Mutating a nanobody against a Microbacterium PqqD family protein

The target was a PqqD family protein from an unclassified Microbacterium.

Target sequence: MTAGFRVTDRVGVIDEGEVLYAATLPRGPIVVLEGTAALVWREACSGPADTLVERITPLVDAGSIDIAGSVTTFMEDLVARGLLERT

Starting nanobody, numbered sequentially along the chain: QVQLQESGGGLVQAGGSLRLSCAASRSVYSIDLANWYRQPPGMQRELVATITNGGTTNYADSVKGRFTISRDRARNTVYLQMNSLKPEDTGVYYCNALIAENSWGLRVLYWGQGTQVTVSS

Folding the sequences together gives this model.
């Protein structure tokens, strides 16, 4: 099982460490990812989808009780925007 | 998806006032940074006013004391009050905003389509 996520063709990414910028080229809106959003993007692109929530959980402030739901919704949004796609 | 729409432009005599609005098409988590730009005829677009997430405002020297930027967070709308208008204020006024789509740090920069302001002498 090697299902994961990758950056969609024609999407430009600039990762500056604390902030990540992405846009569908040439005219898509600039998307800015900071904090948890940037963490989830990086983990999604660098490891298997089925362990994503497990890998994110220790990296975030657990004030929210529904990390799994939040990650799922966020990933669906990134796919719907055409920024990431499932592999 | 969110769209920004400017309104409130039009034709006004020198010395008059207009209030521009820039509204998000649907509810968003917040508007973190908003700007007004203007493009005079045949000229480059220039920054007019900024309001930050914390409410700090900044203005171009040419409009200080005459223009006021403000924000209504409940309506997801940014305003530009323009008083003591001069013919040189003529141009297309654009807003843009860095809009927080969620609490996790996802932000998207959106531009409006522009609204014409014409100040006659």
């Amino acid at each position: 099982m090697t299902a994961g996520f990758r950056v969609t063709d024609r999407v430009g990414v600039i990762d500056e460490g604390e902030v990540l910028y992405a846009a569908t080229l040439p005219r898509g809106p600039i998307v800015v990812l900071e904090g948890t959003a940037a963490l989830v993007w990086r983990e999604a692109c660098s490891g298997p989808a089925d362990t994503l929530v497990e890998r994110i959980t220790p990296l975030v402030d657990a004030g929210s009780i529904d990390i799994a739901g939040s990650v799922t919704t966020f990933m669906e949004d990134l796919v719907a925007r055409g920024l990431l796609e499932r592999t | 998806q969110v769209q920004l729409q400017e309104s409130g432009g039009g034709l006004v005599q020198a010395g008059g006032s207009l209030r521009l609005s820039c509204a998000a098409s649907r509810s968003v988590y917040s508007i973190d940074l908003a700007n007004w730009y203007r493009q005079p005829p045949g000229m480059q677009r220039e920054l007019v006013a900024t309001i930050t997430n914390g409410g700090t405002t900044n203005y171009a020297d040419s409009v200080k004391g005459r223009f006021t930027i403000s924000r209504d967070r409940a309506r997801n709308t940014v305003y530009l009050q323009m008083n003591s208008l001069k013919p040189e204020d003529t141009g297309v006024y654009y807003c843009n905003a860095l809009i927080a789509e969620n609490s996790w740090g996802l932000r998207v920069l959106y531009w409006g389509q522009g609204t014409q302001v014409t100040v006659s002498s």

Every structure and effect on binding described here was computed, and none was measured in an experiment.

The first variant carried V108E in the nanobody's CDR3 loop, where Val108 had packed against the target's Pro29 and Val31. It ranked far lower than the starting design. No reliable binding pose emerged, probably because a carboxylate is costly to strip of water and press against nonpolar side chains.

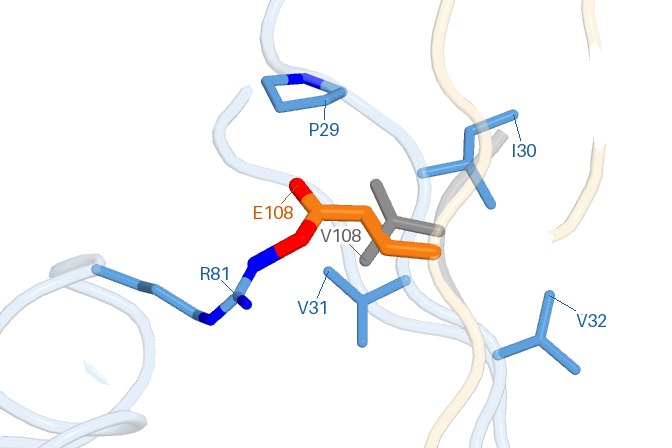
V108E near the target's Pro29, Val31 and Arg81, with the old side chain in gray, the new one in orange and target residues in blue. These views use one predicted model apiece and draw its polar contacts as dashes; the text follows the consensus of the predictions, so the two can differ.

L106D replaced a CDR3 leucine that lay against Leu33 on a target strand and Phe74 on a target helix. Predicted affinity was much lower. The complex could not be modelled with confidence, but the likely trouble was a short, charged side chain in an oily site that offered it little compensation.

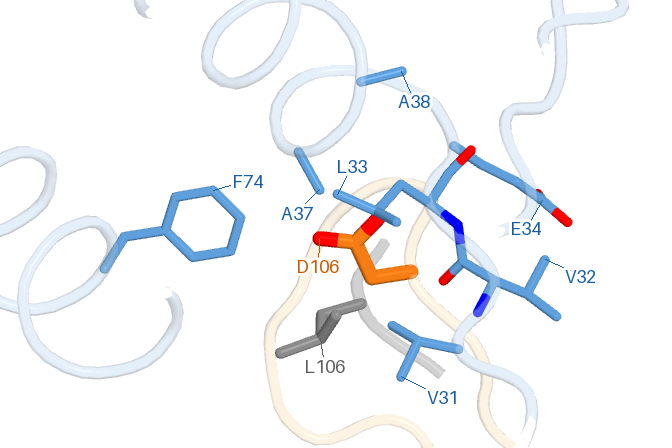
L106D laid onto the earlier design's pose, near the target's Val31, Leu33 and Phe74.

V108T returned to the valine beside the target's Pro29 and Val31. Predicted affinity was essentially unchanged, and the starting design remained the running best. Threonine, shaped much like valine, kept that packing and added a hydrogen bond to the target's Arg81. Elsewhere, the nanobody's Leu106 reached Val31 and its Tyr110 reached Pro29, while its Trp104 lost a backbone hydrogen bond to Thr36. These gains and losses may have cancelled.

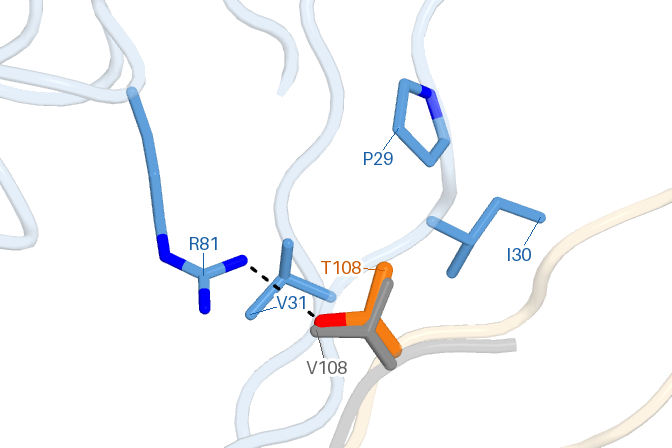
V108T with the target's Pro29, Ile30, Val31 and Arg81.

W104G removed a large CDR3 side chain. Trp104 had rested against the target's Thr36, Ala37, Val40, Ser70, Val71 and Phe74, and its backbone had hydrogen-bonded to those of Thr36 and Ala37. The mutation was predicted to diminish binding. Its pose was uncertain, but glycine would presumably leave this largely helical pocket empty and make the loop floppier.

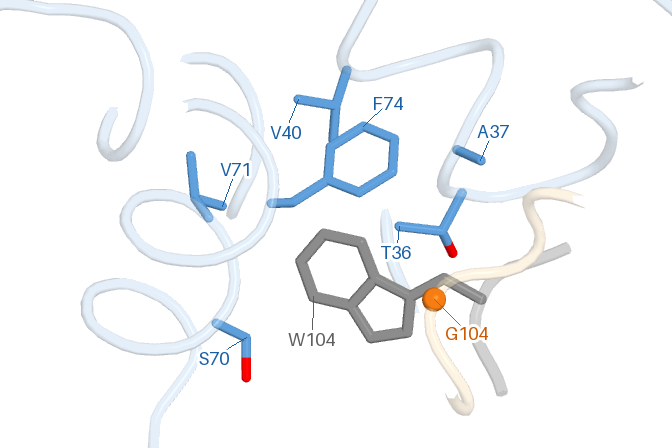
W104G laid onto the earlier design's pose, among the target's Thr36, Ala37, Val40, Ser70, Val71 and Phe74.

E101R reversed the charge of a CDR3 glutamate that formed a salt bridge with the target's Arg81. The predicted effect was strongly negative. There was no trustworthy structure to inspect, though trading an attraction for repulsion between two arginines would account for the result.

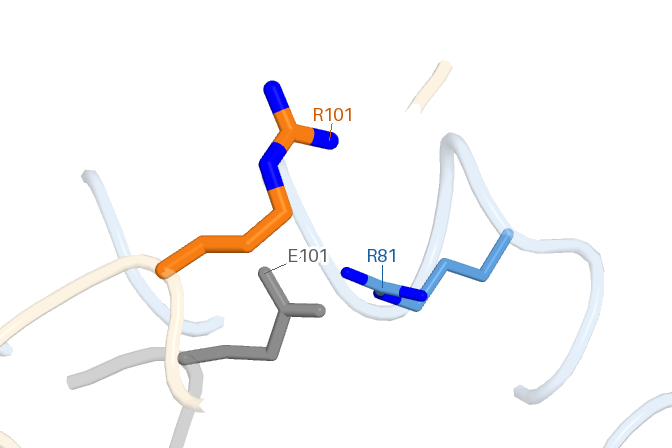
E101R beside the target's Arg81.

L109M altered a CDR3 residue whose contact with the target was a backbone hydrogen bond to Ile30. The variant ranked about level with the running best and was not kept. Methionine preserved that bond and added nothing, which suggested that one flexible, nonpolar side chain served as well as another here.

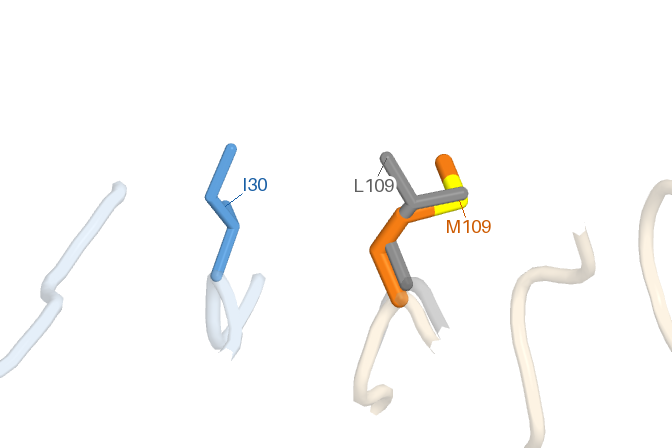
L109M next to the target's Ile30.

L109H put an imidazole ring at the same position, where leucine's backbone had paired with the target's Ile30. This mutation was expected to reduce affinity. The prediction did not settle on a dependable pose, so contacts could not explain the loss. Histidine may simply have been too polar a neighbor for isoleucine.

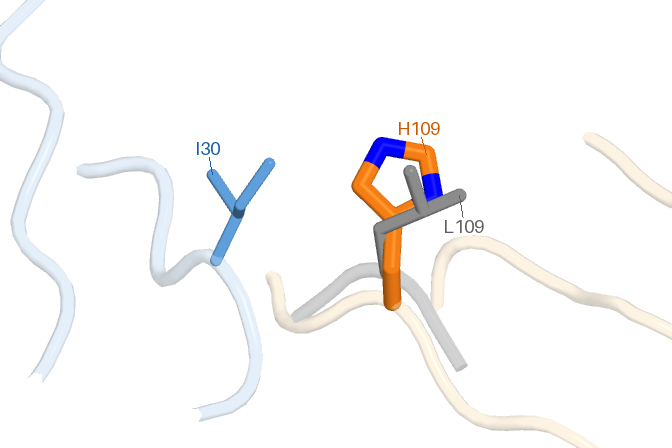
L109H next to the target's Ile30.

G105I added a branched side chain to a CDR3 glycine whose backbone hydrogen-bonded to that of Glu34, in a target loop. It ranked far below the running best, and the nanobody's placement became doubtful. Glycine fits tight spaces and adopts backbone angles that other residues resist, and either property could have mattered here.

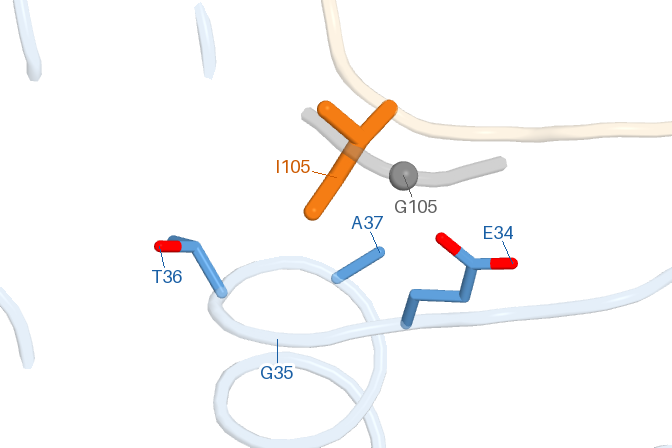
G105I with the target's Glu34, Gly35, Thr36 and Ala37.

W104F put a smaller aromatic ring in place of the tryptophan lodged between the target's Thr36, Ala37, Phe74 and their neighbors. Predicted affinity was lower. With no convincing pose, the cause remained unclear. A flat, rigid phenyl ring may have fitted the pocket poorly, and being aromatic and hydrophobic was evidently not enough.

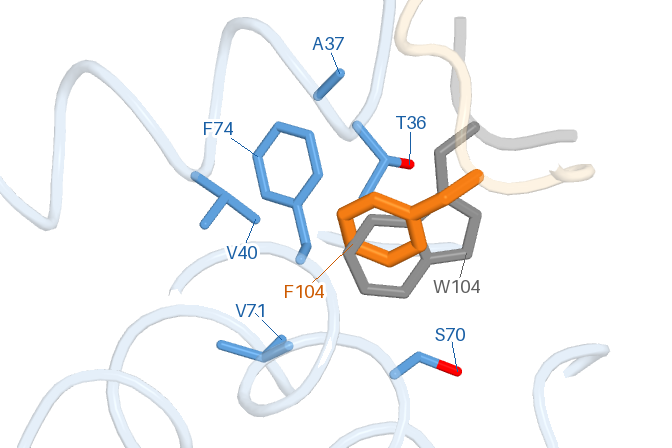
W104F among the target's Thr36, Ala37, Val40, Ser70, Val71 and Phe74.

L106R placed a positive charge where the nanobody's leucine met the target's Leu33 and Phe74. It was predicted to diminish binding sharply and yielded no credible complex. Since aspartate had also fared badly, the site probably disfavored charge of either sign. The target's nearby Arg81 may have added repulsion.

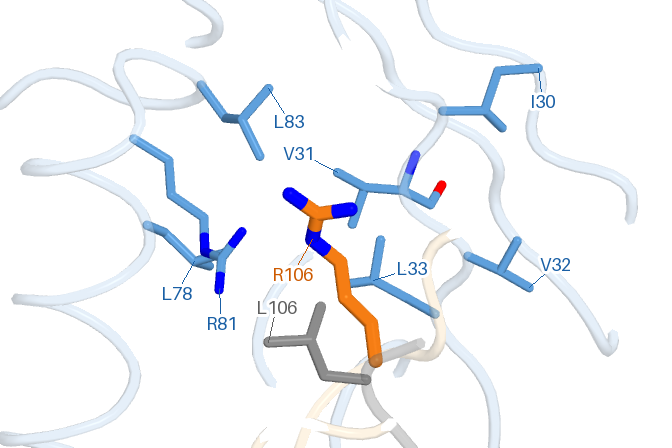
L106R laid onto the earlier design's pose, near the target's Val31, Leu33, Leu78 and Arg81.

L109W swapped in an indole ring for the leucine that held the target's Ile30 through its backbone. The predicted effect was positive, and this variant became the running best. Trp109 retained the hydrogen bond and also packed against Ile30. Its broad, mostly nonpolar face apparently covered surface that leucine and methionine had left unused, and that the smaller, more polar histidine was ill suited to cover.

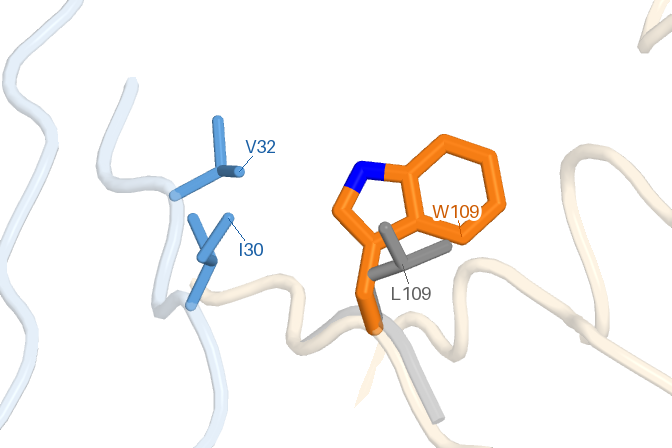
L109W with the target's Ile30 and Val32.

L106V, made with Trp109 in place, shortened the leucine touching the target's Leu33 and Phe74. The variant ranked lower than the running best. Valine still met both residues, but the nanobody's Trp104 lost its backbone hydrogen bonds to Thr36 and Ala37. The nanobody's Glu101 also ceased to lie close to the target's like-charged Asp77, a relief that apparently did not compensate. The shorter, beta-branched side chain may have shifted the loop out of its seat.

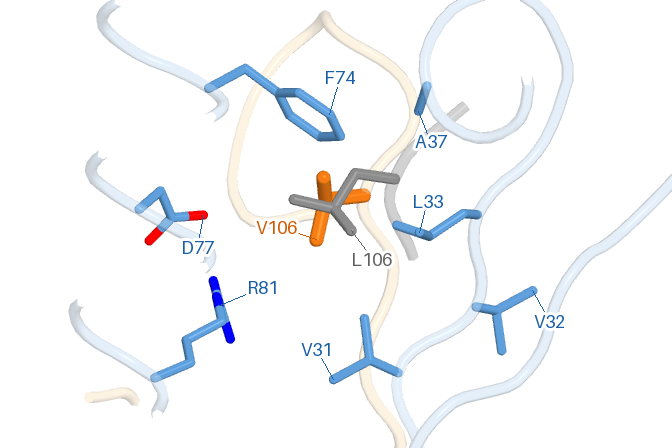
L106V with the target's Leu33, Ala37, Phe74, Asp77 and Arg81.

G105S tried a small side chain at the glycine that bonded to the backbone of the target's Glu34. Affinity was expected to fall steeply, and no pose could be assigned with assurance. That both serine and isoleucine were so costly suggested a need for glycine itself, whether for its lack of bulk or its backbone freedom.

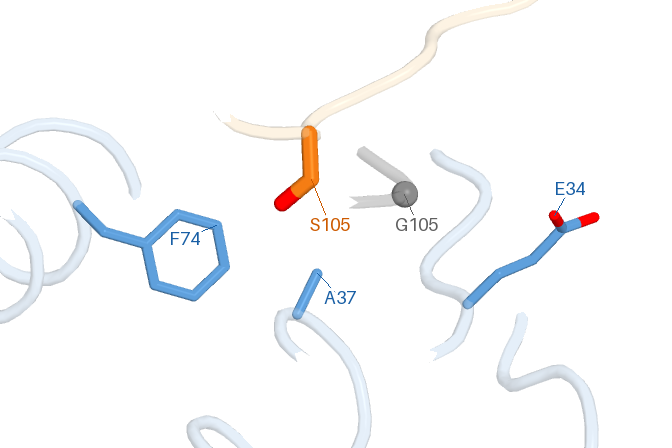
G105S with the target's Glu34, Ala37 and Phe74.

L106M exchanged the leucine against the target's Leu33 and Phe74 for a longer, unbranched residue. It was predicted to boost binding and joined L109W in the running best. Met106 kept both contacts and extended to the target's Val31 and Arg81. Reach and flexibility without charge probably let it fill the space between strand and helix in a way that valine, aspartate and arginine could not.

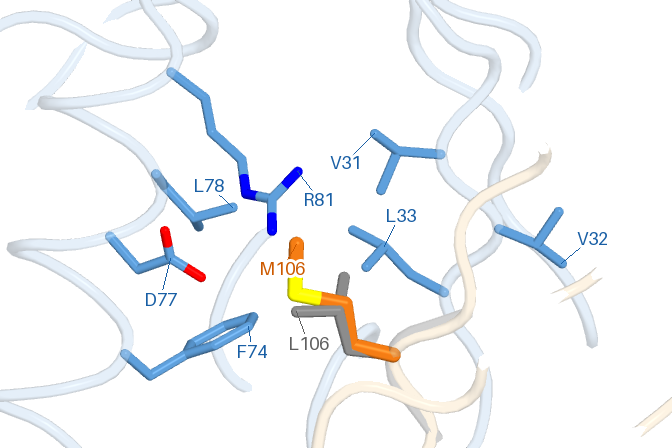
L106M with the target's Val31, Leu33, Phe74 and Arg81.

W104I was then made on the L106M/L109W design. There, Trp104 still packed against the target's Thr36, Ala37, Val40, Ser70, Val71 and Phe74, but of its backbone hydrogen bonds only the one to Ala37 remained. This variant ranked higher and became the running best. Ile104 gave up Val40 and Val71, kept the other packing and restored the backbone bond to Thr36. A compact aliphatic side chain may have let the loop sit closer while still occupying the pocket. Phenylalanine and glycine had been tried in the starting design, so their comparison with isoleucine was indirect.

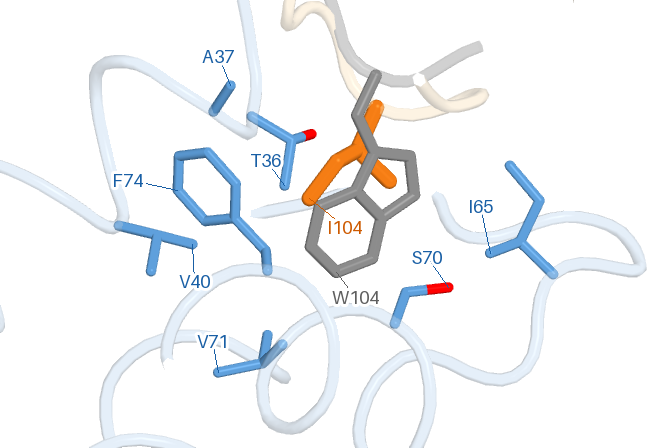
W104I among the target's Thr36, Ala37, Val40, Ser70, Val71 and Phe74.

I104Q substituted a polar amide for that isoleucine, which packed on the target's Thr36, Ala37, Ser70 and Phe74 and made backbone bonds to Thr36 and Ala37. Predicted affinity dropped a long way, and the mutation was discarded. Gln104 only grazed Ala37, Ser70 and Phe74, and the backbone bonds were gone. Nonpolar packing probably held this stretch of backbone where it could pair with the target.

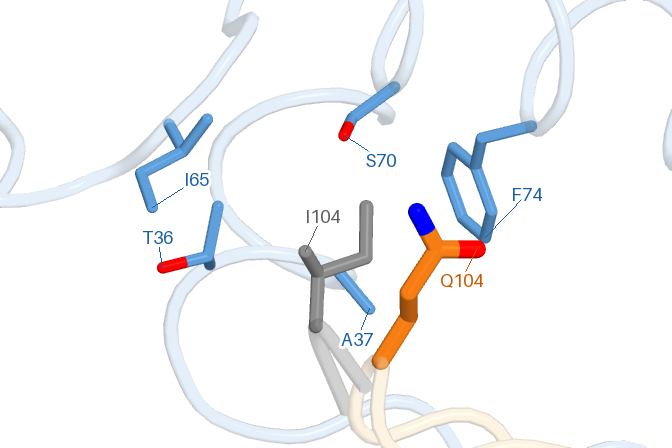
I104Q with the target's Thr36, Ala37, Ile65, Ser70 and Phe74.

The best design overall was W104I/L106M/L109W, which ranked far higher than the starting nanobody and had a confidently predicted interface.

Final sequence: QVQLQESGGGLVQAGGSLRLSCAASRSVYSIDLANWYRQPPGMQRELVATITNGGTTNYADSVKGRFTISRDRARNTVYLQMNSLKPEDTGVYYCNALIAENSIGMRVWYWGQGTQVTVSS

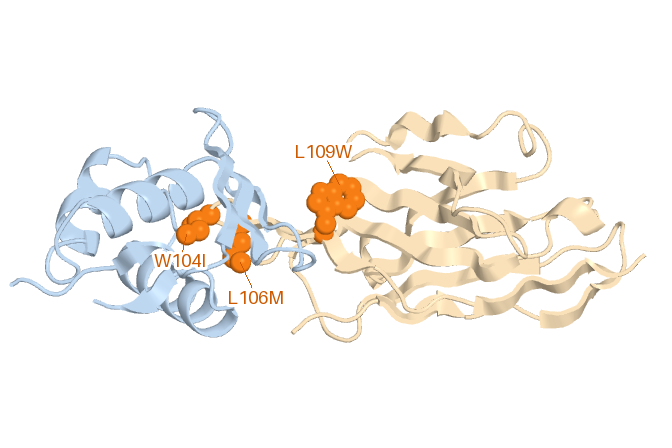
The whole final complex, with the target in pale blue, the nanobody in pale orange and the side chains that differ from the start as orange spheres.

The predictions favored a CDR3 that ran along the target's strand and flanking loops, with the backbones of Trp109, Arg107 and Gly105 bonded to the target's Ile30, Val32 and Glu34, and that of Ile104 to Thr36 and Ala37. In the final model, the nanobody's Arg107 also formed a salt bridge with Glu34 and its Tyr110 hydrogen-bonded to Arg81, though neither nanobody residue was mutated to test its contribution.

For side chains, the predictions favored isoleucine at nanobody position 104, glycine at 105, long and nonpolar methionine at 106, and broad tryptophan at 109. Position 108 accepted small, uncharged valine or threonine against the target's Val31, and position 101 did better with glutamate facing Arg81, despite the nearby Asp77. They disfavored charge at 106, glutamate at 108, arginine at 101, histidine at 109 and either side chain tried at 105. Hydrophobicity alone did not suffice: valine at 106 and phenylalanine at 104 both lowered predicted affinity, as did an absent or polar side chain at 104. This target appeared to want nonpolar side chains shaped to fit while leaving the backbone hydrogen bonds intact.